# Mutating a minibinder against a DUF2442 protein

The target is a bacterial DUF2442 domain-containing protein.

Target sequence: MESVIQVLPKDNYKLELWFDTGEHRLFDMSPYLNKGVFIKLKDRALFDQAYVGLGTVCWPGELDVAPETLYDRSTALG

Starting binder: NRAVDALKRLGYHPVWRIGATEEPSIVIIVPRRGRTHRVDIFLYPGERYPYVIIFEGRPYLLDTVDAAAAKARELLER

Here is the predicted structure of the unmutated complex.
Amino acid sequence: MESVIQVLPKDNYKLELWFDTGEHRLFDMSPYLNKGVFIKLKDRALFDQAYVGLGTVCWPGELDVAPETLYDRSTALG
Amino acid sequence: NRAVDALKRLGYHPVWRIGATEEPSIVIIVPRRGRTHRVDIFLYPGERYPYVIIFEGRPYLLDTVDAAAAKARELLER
């Protein structure tokens, strides 16, 4: 399981991710922003508060994405 | 929200997670010696069994948050 060590929120609800493997990847959060409590992340102020917790990306309000989903569904940058 | 608040009142530390199913679930993580376990609780408000756990390929259908929390704790203790 690849762990996230750094995250940077980007335009259009994308996240730049750095993994403990040395990989730099781009993840699109937009498919999930119509699903339940994740609708709140449409607010840019909240979305931009993304942070790394327990090897994955988290937001205030007890929201996260599984690290395997971040890795498996992201695309390589570079 | 109501389910997360109820679980917090019972002493759990739940998070909303997007994972492999790409649907939001509540994840309860209970540390164990030698490994980390988690149980996902999927919420279907308005259903006869609004709390659904999928664990090791098996479904458990629960009608209350207390039953779901108890089942989650039982499965994490295996």

Every structure and binding effect here is computed, and nothing has been measured.

## Trial 1: P14K+V15I+E22F

We begin with three binder residues. Pro14, in a loop, grazes the target's Glu62, and Val15, on the first strand, rests against it. Glu22, in the following loop, lies against the target's Tyr32, hydrogen-bonds to it and forms a salt bridge with Arg73.

Computed binding goes down sharply, so the starting design remains the incumbent, our best so far. The variant cannot be placed reliably on the target. Phenylalanine cannot supply glutamate's polar bonds, which may matter, but any of the three mutations could contribute.

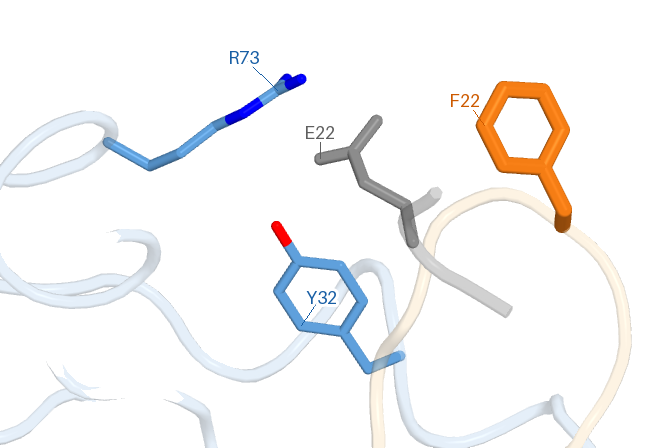
E22F laid onto the earlier pose, with the old side chain gray, the new one orange, and target residues Tyr32 and Arg73 blue. Here and below, any dashes link polar atoms that lie close in one sampled model; the text counts only contacts that most of the models share.

## Trial 2: I29E

Ile29, on the binder's second strand, has no lasting contact with the target. With glutamate here, predicted affinity is higher, and I29E joins the incumbent. Glu29 finds no steady partner on the target either, so the contacts leave this gain unexplained.

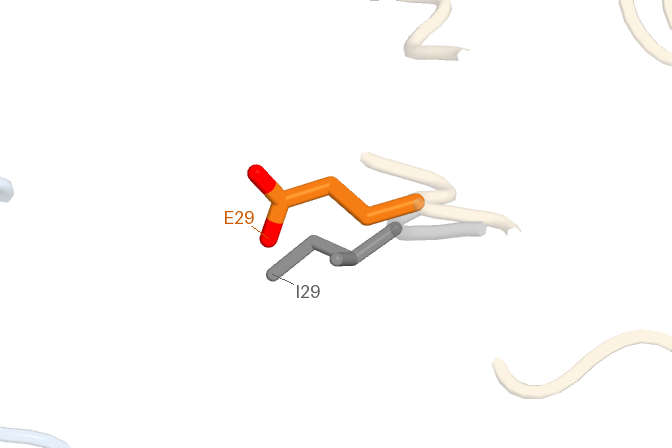
I29E, with no target residue close enough to draw.

## Trial 3: E22I+P24W

Now two binder loop residues change: Glu22, partner of the target's Tyr32 and Arg73, and Pro24, which nestles against its Lys35 and Phe38. The variant is predicted to bind far more weakly, and its position on the target is uncertain. Isoleucine removes a charge, while tryptophan replaces a compact, rigid residue with a bulky one. Either could unseat the loop.

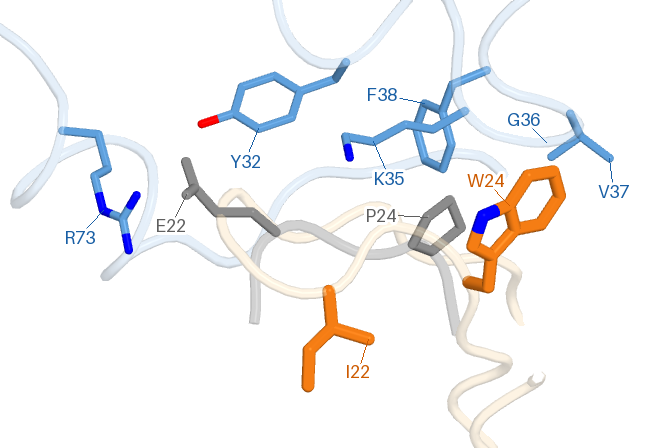
E22I+P24W laid onto the earlier pose, near target residues including Tyr32, Lys35, Phe38 and Arg73.

## Trial 4: V30A+E77Q

Val30 is on the binder's second strand and Glu77 on its second helix, and neither steadily touches the target. Together, the mutations are expected to hurt a great deal. The replacements also stay off the interface, so any cause is probably indirect, perhaps in the binder's own fold.

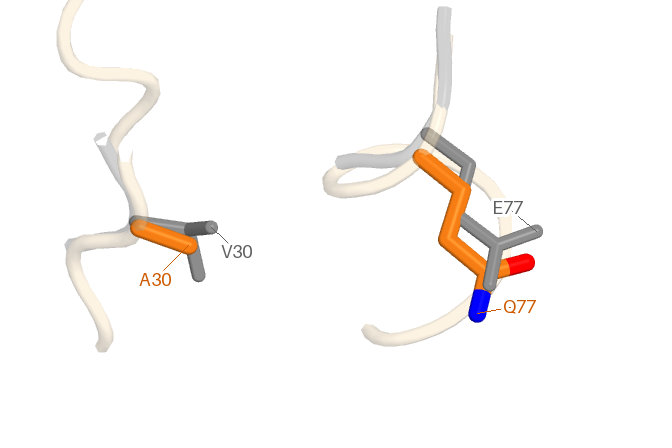
V30A+E77Q, with no target residue in range.

## Trial 5: N1D+R58E

Asn1 opens the binder chain and Arg58 sits on its fifth strand, both without regular target partners. Computed binding goes up, and both mutations are carried forward. Neither new residue engages the target. Like I29E, they make the binder more negative, which hints at an overall charge effect without establishing one.

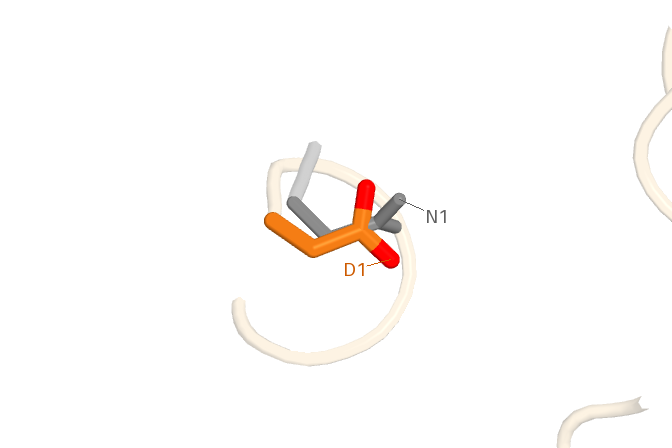
N1D, with no target residue near enough to show.

## Trial 6: V30A

Here the binder's Val30, outside the interface, becomes alanine on its own. Predicted affinity is lower than the incumbent's. Ala30 makes no steady target contact, yet the binder's Ala20 loses a backbone hydrogen bond to the target's Thr69. Valine suits strands better than alanine does, so it may support the fold that positions the binding loop.

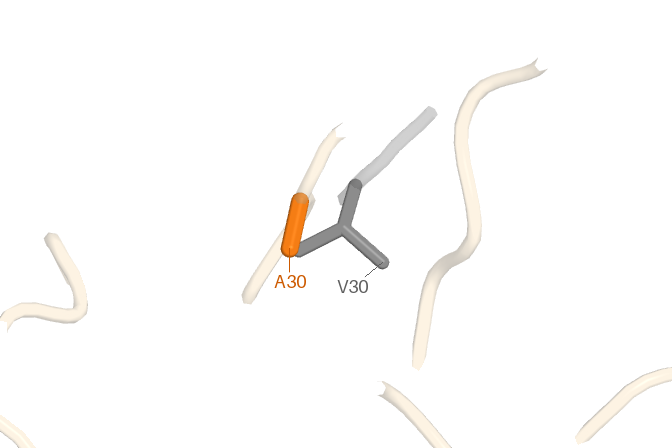
V30A, with no target residue within drawing distance.

## Trial 7: E22D

This mutation shortens the binder's Glu22, which reaches the target's Tyr32 and Arg73, by one carbon. The design is predicted to bind more weakly.

Asp22 keeps the Arg73 salt bridge and gains a backbone hydrogen bond to the target's Lys35, but lets go of Tyr32. Nearby, binder Ile18 gains contact with Lys35 and Ala20 bonds to Arg73, while Gly19 loses its bond to the target's Thr69. In this design, the shorter acid seems to pull the loop into a poorer arrangement.

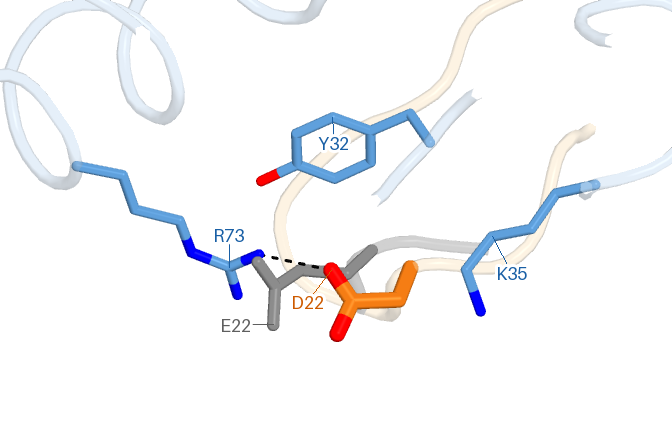
E22D beside target residues Tyr32, Lys35 and Arg73.

## Trial 8: V15A

The binder's Val15 leans on the target's Glu62 from the first strand. Trim it to alanine, and computed binding goes down steeply. Ala15 only brushes the target's Glu62 and Asp64. A branched side chain probably provides packing and also keeps this strand extended for pairing with the target.

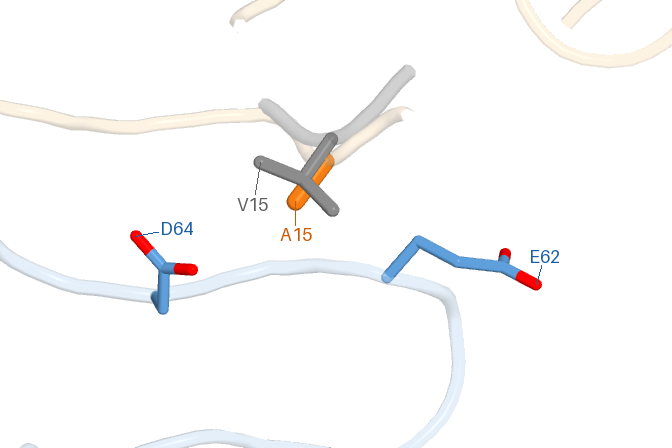
V15A with target residues Glu62 and Asp64.

## Trial 9: R17H

On the same binder strand, Arg17 lies against the target's Asp64 and Ala66 and forms a salt bridge with Asp64. Histidine gives much lower predicted affinity. His17 still touches Ala66, but offers Asp64 only a hydrogen bond. Binder Ile18 and Ala20 also lose the target's Val65 and Thr69, respectively. Shorter and mostly neutral, histidine probably lacks the reach and charge this site favors.

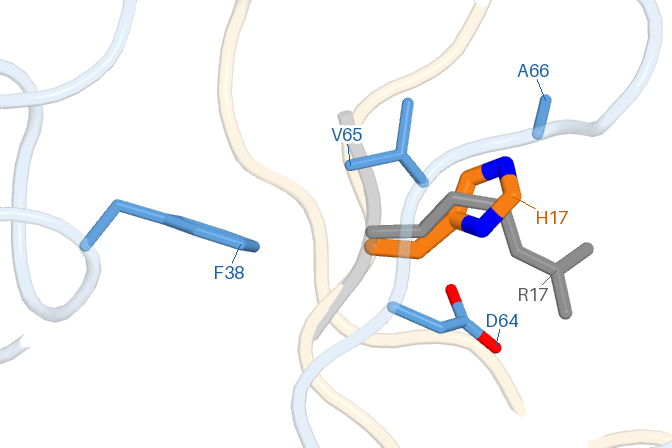
R17H among target residues Phe38, Asp64, Val65 and Ala66.

## Trial 10: V15I+E22R+E23A

Binder Val15 touches the target's Glu62, while the loop acids Glu22 and Glu23 pair with its Arg73 and Lys35. This combination is expected to hurt badly, and no dependable binding arrangement emerges. Placing arginine near Arg73 while removing the partner of Lys35 plausibly spoils the charge match, though the individual effects cannot be separated.

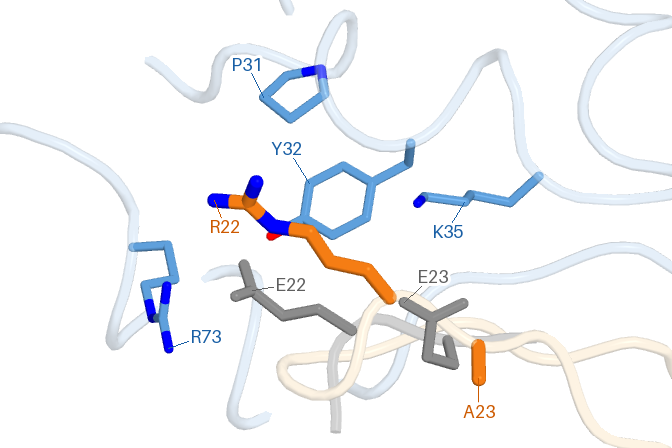
E22R+E23A with target residues Pro31, Tyr32, Lys35 and Arg73.

## Trial 11: K8R+R38Q+L43E

Lys8, on the binder's first helix, forms a salt bridge with the target's Glu62. Arg38 and Leu43, on the binder's third strand, have no steady target partners.

The variant is predicted to bind more tightly and becomes the incumbent. Yet Arg8 merely grazes Glu62, and Gln38 and Glu43 remain off the interface. Contacts do not explain the gain, although the binder has again become more negative.

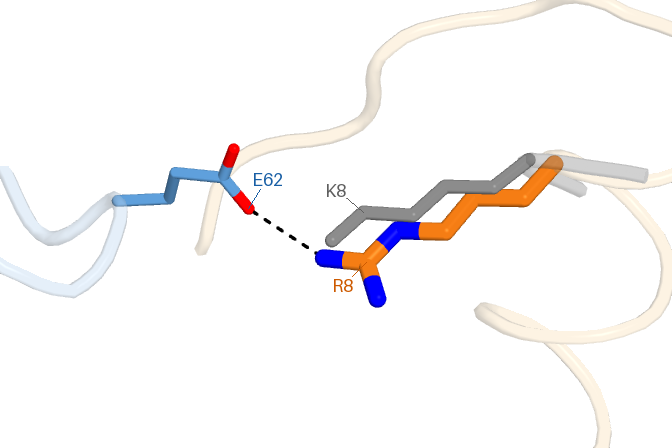
K8R beside the target's Glu62.

## Trial 12: V15N+E22K

We return to binder Val15, against the target's Glu62, and binder Glu22, against its Tyr32 and Arg73. Predicted affinity is far lower, with no trustworthy placement to inspect. Asparagine is a poorer strand former than valine, and lysine could repel Arg73, so both are suspects.

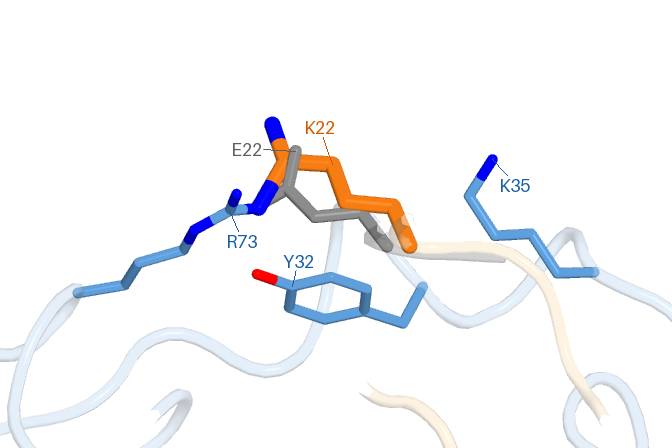
E22K with target residues Tyr32, Lys35 and Arg73.

## Trial 13: P31E+E77Q

Neither Pro31, on the binder's second strand, nor Glu77, on its second helix, holds on to the target. Computed binding is about the same, and the incumbent stays. The new residues add no lasting contacts. Notice that extra negative charge does not automatically bring a gain.

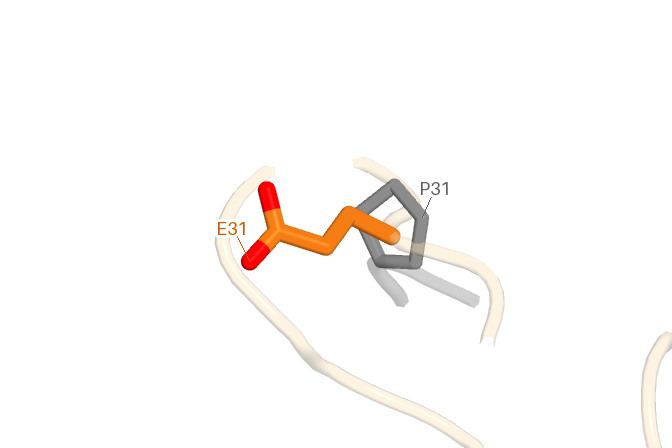
P31E, with no target residue close enough to appear.

## Trial 14: I18L+E22D+S25Y

Ile18, on the binder's first strand, fits against the target's Tyr32, Phe38 and Val65, and its backbone pairs with Asp64 and Ala66. Binder Glu22 holds Tyr32 and Arg73, while Ser25, on the second strand, has no target partner.

The design is predicted to bind much more weakly. Leu18 keeps isoleucine's contacts, Asp22 retains Arg73 but trades Tyr32 for the target's Lys35, and Tyr25 stays unengaged. Losing Tyr32 echoes trial 7, and leucine's different shape or tyrosine's bulk may add to the cost.

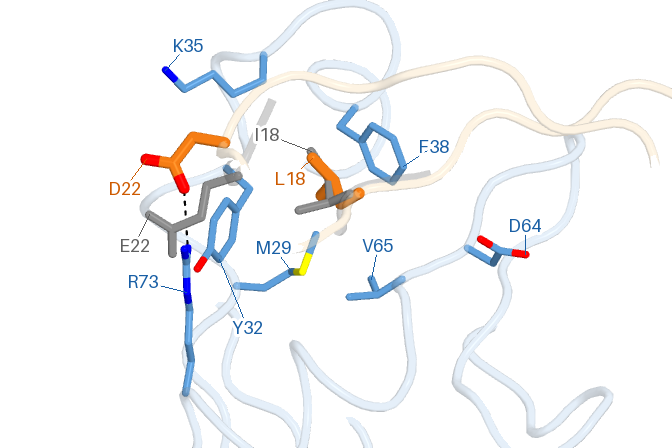
I18L+E22D among target residues including Tyr32, Lys35, Phe38, Val65 and Arg73.

## Trial 15: I18L+E22Q+E23K

Binder Ile18 covers that same hydrophobic patch, while Glu22 and Glu23 bridge to the target's Arg73 and Lys35. With all three changed, computed binding goes down a long way, and the binder finds no convincing position. One acid is neutralized and the other reversed, which probably suits those basic partners poorly. Leucine's share is unknown.

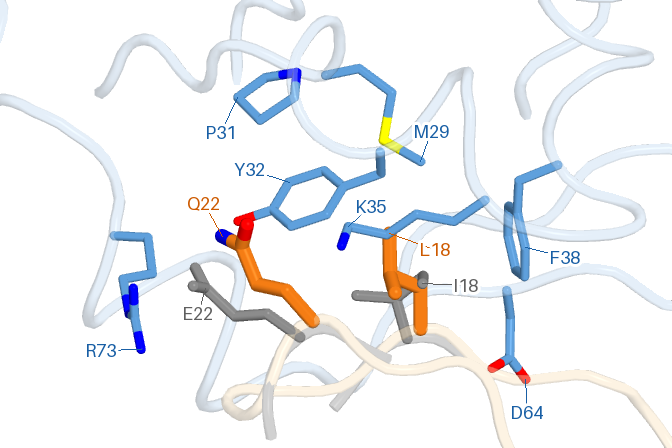
I18L+E22Q laid onto the earlier pose, near target residues including Tyr32, Lys35, Phe38 and Arg73.

## Trial 16: E23D

In the binder's loop, Glu23 lies along the target's Lys35 and forms a salt bridge with it. Shortening it is expected to hurt.

Asp23 has no steady target contact. Binder Glu22 takes over the Lys35 bridge but loses its hydrogen bond to the target's Tyr32. Binder Ile18 exchanges Val65 for Lys35, Gly19 releases Thr69, and Ala20 bonds to Arg73. Glutamate's length apparently lets each acid serve its own partner.

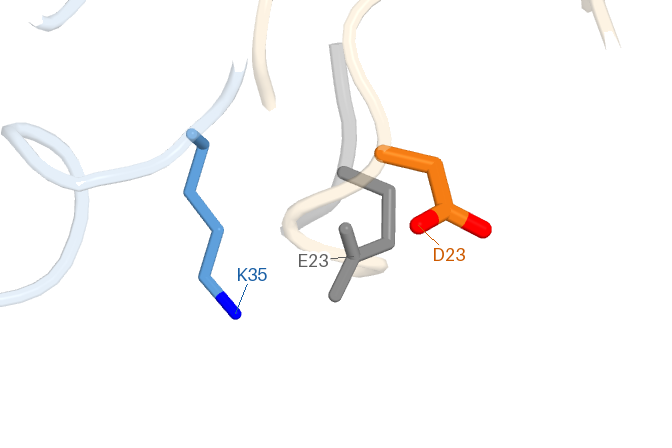
E23D beside the target's Lys35.

## Trial 17: R8K+E43L+E58R

Three binder positions revert to their starting residues. Arg8 skims the target's Glu62, while the strand residues Glu43 and Glu58 are outside the interface. Predicted affinity is much lower. Lys8 regains its Glu62 salt bridge, and Leu43 and Arg58 make no steady contacts, so the interface offers no explanation. The shift toward positive charge is one possibility.

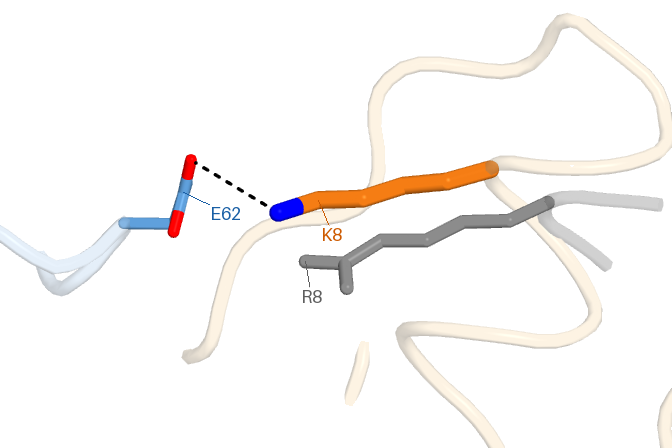
R8K with the target's Glu62.

## Trial 18: A20P+E22D

In the binder's loop, Ala20 makes a backbone hydrogen bond to the target's Thr69, and Glu22 engages its Tyr32 and Arg73. Computed binding is essentially unchanged, so neither mutation is kept. Pro20 gives up that bond and rests against the target's Glu68, while Asp22 preserves both Tyr32 and Arg73. Aspartate seems tolerable when it holds both partners.

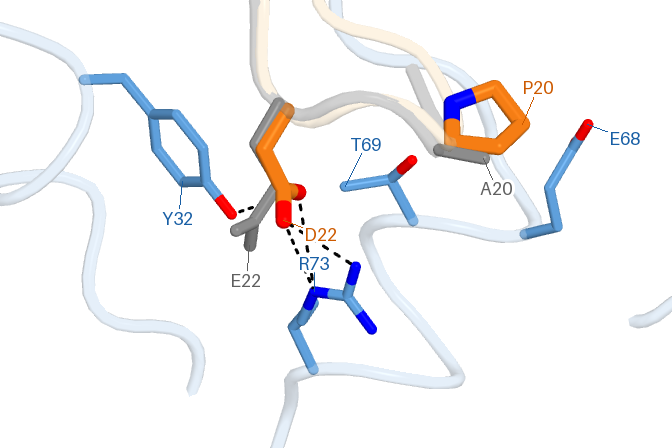
A20P+E22D with target residues Tyr32, Glu68, Thr69 and Arg73.

## Trial 19: R8K+E22D

Binder Arg8 lightly touches the target's Glu62, and Glu22 again starts with Tyr32 and Arg73. The variant is predicted to bind about as tightly as the incumbent, which stays. Lys8 has no steady partner, and binder Ala20 loses its bond to the target's Thr69. Asp22 keeps both partners, suggesting that it does not need Pro20 to do so.

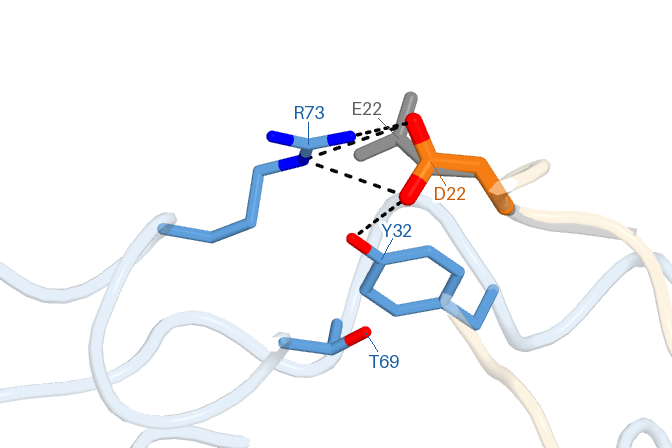
E22D with target residues Tyr32, Thr69 and Arg73.

## The final design: N1D+K8R+I29E+R38Q+L43E+R58E

The best design comes from trial 11 and includes the mutations of trials 2 and 5. Its predicted affinity is far higher than the starting binder's, and its interface is modelled with confidence.

Final binder: DRAVDALRRLGYHPVWRIGATEEPSIVIEVPRRGRTHQVDIFEYPGERYPYVIIFEGEPYLLDTVDAAAAKARELLER

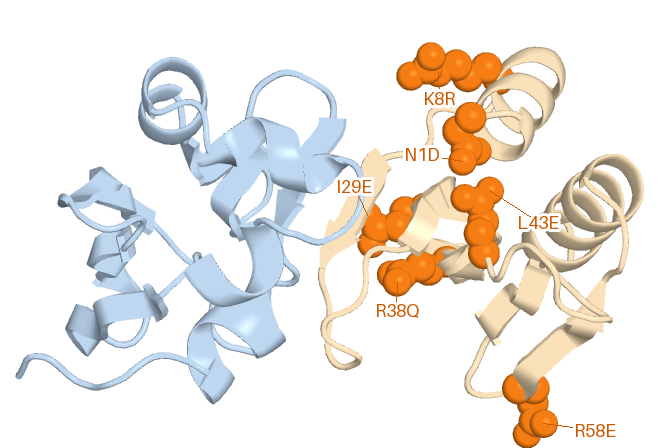
The final complex, with the target pale blue, the binder pale orange and side chains changed from the start as orange spheres.

## What this target wants

The predictions favor a binder strand whose backbone, at Trp16 and Ile18, pairs with the target's Glu62, Asp64 and Ala66. On that strand, they prefer branched valine to alanine at position 15, and long, positive arginine to histidine at 17. Aromatic Trp16 covers the target's Val37 and Phe38, and hydrophobic Ile18 meets its Tyr32, Phe38 and Val65, though neither is tested alone.

In the binder's loop, the backbones of Gly19 and Ala20 bond to the target's Thr69, and compact Pro24 sits against its Lys35 and Phe38. Two acids are favored: Glu22 for the target's Tyr32 and Arg73, and Glu23 for its Lys35. Aspartate is sometimes tolerated at 22 but falls short at 23.

The predictions argue against trimming binder Val30 or giving up the acid at 22, although that acid is only ever removed alongside other mutations. Every computed gain keeps the core contacts and makes the binder more negative away from them, a pattern worth testing whose cause remains uncertain.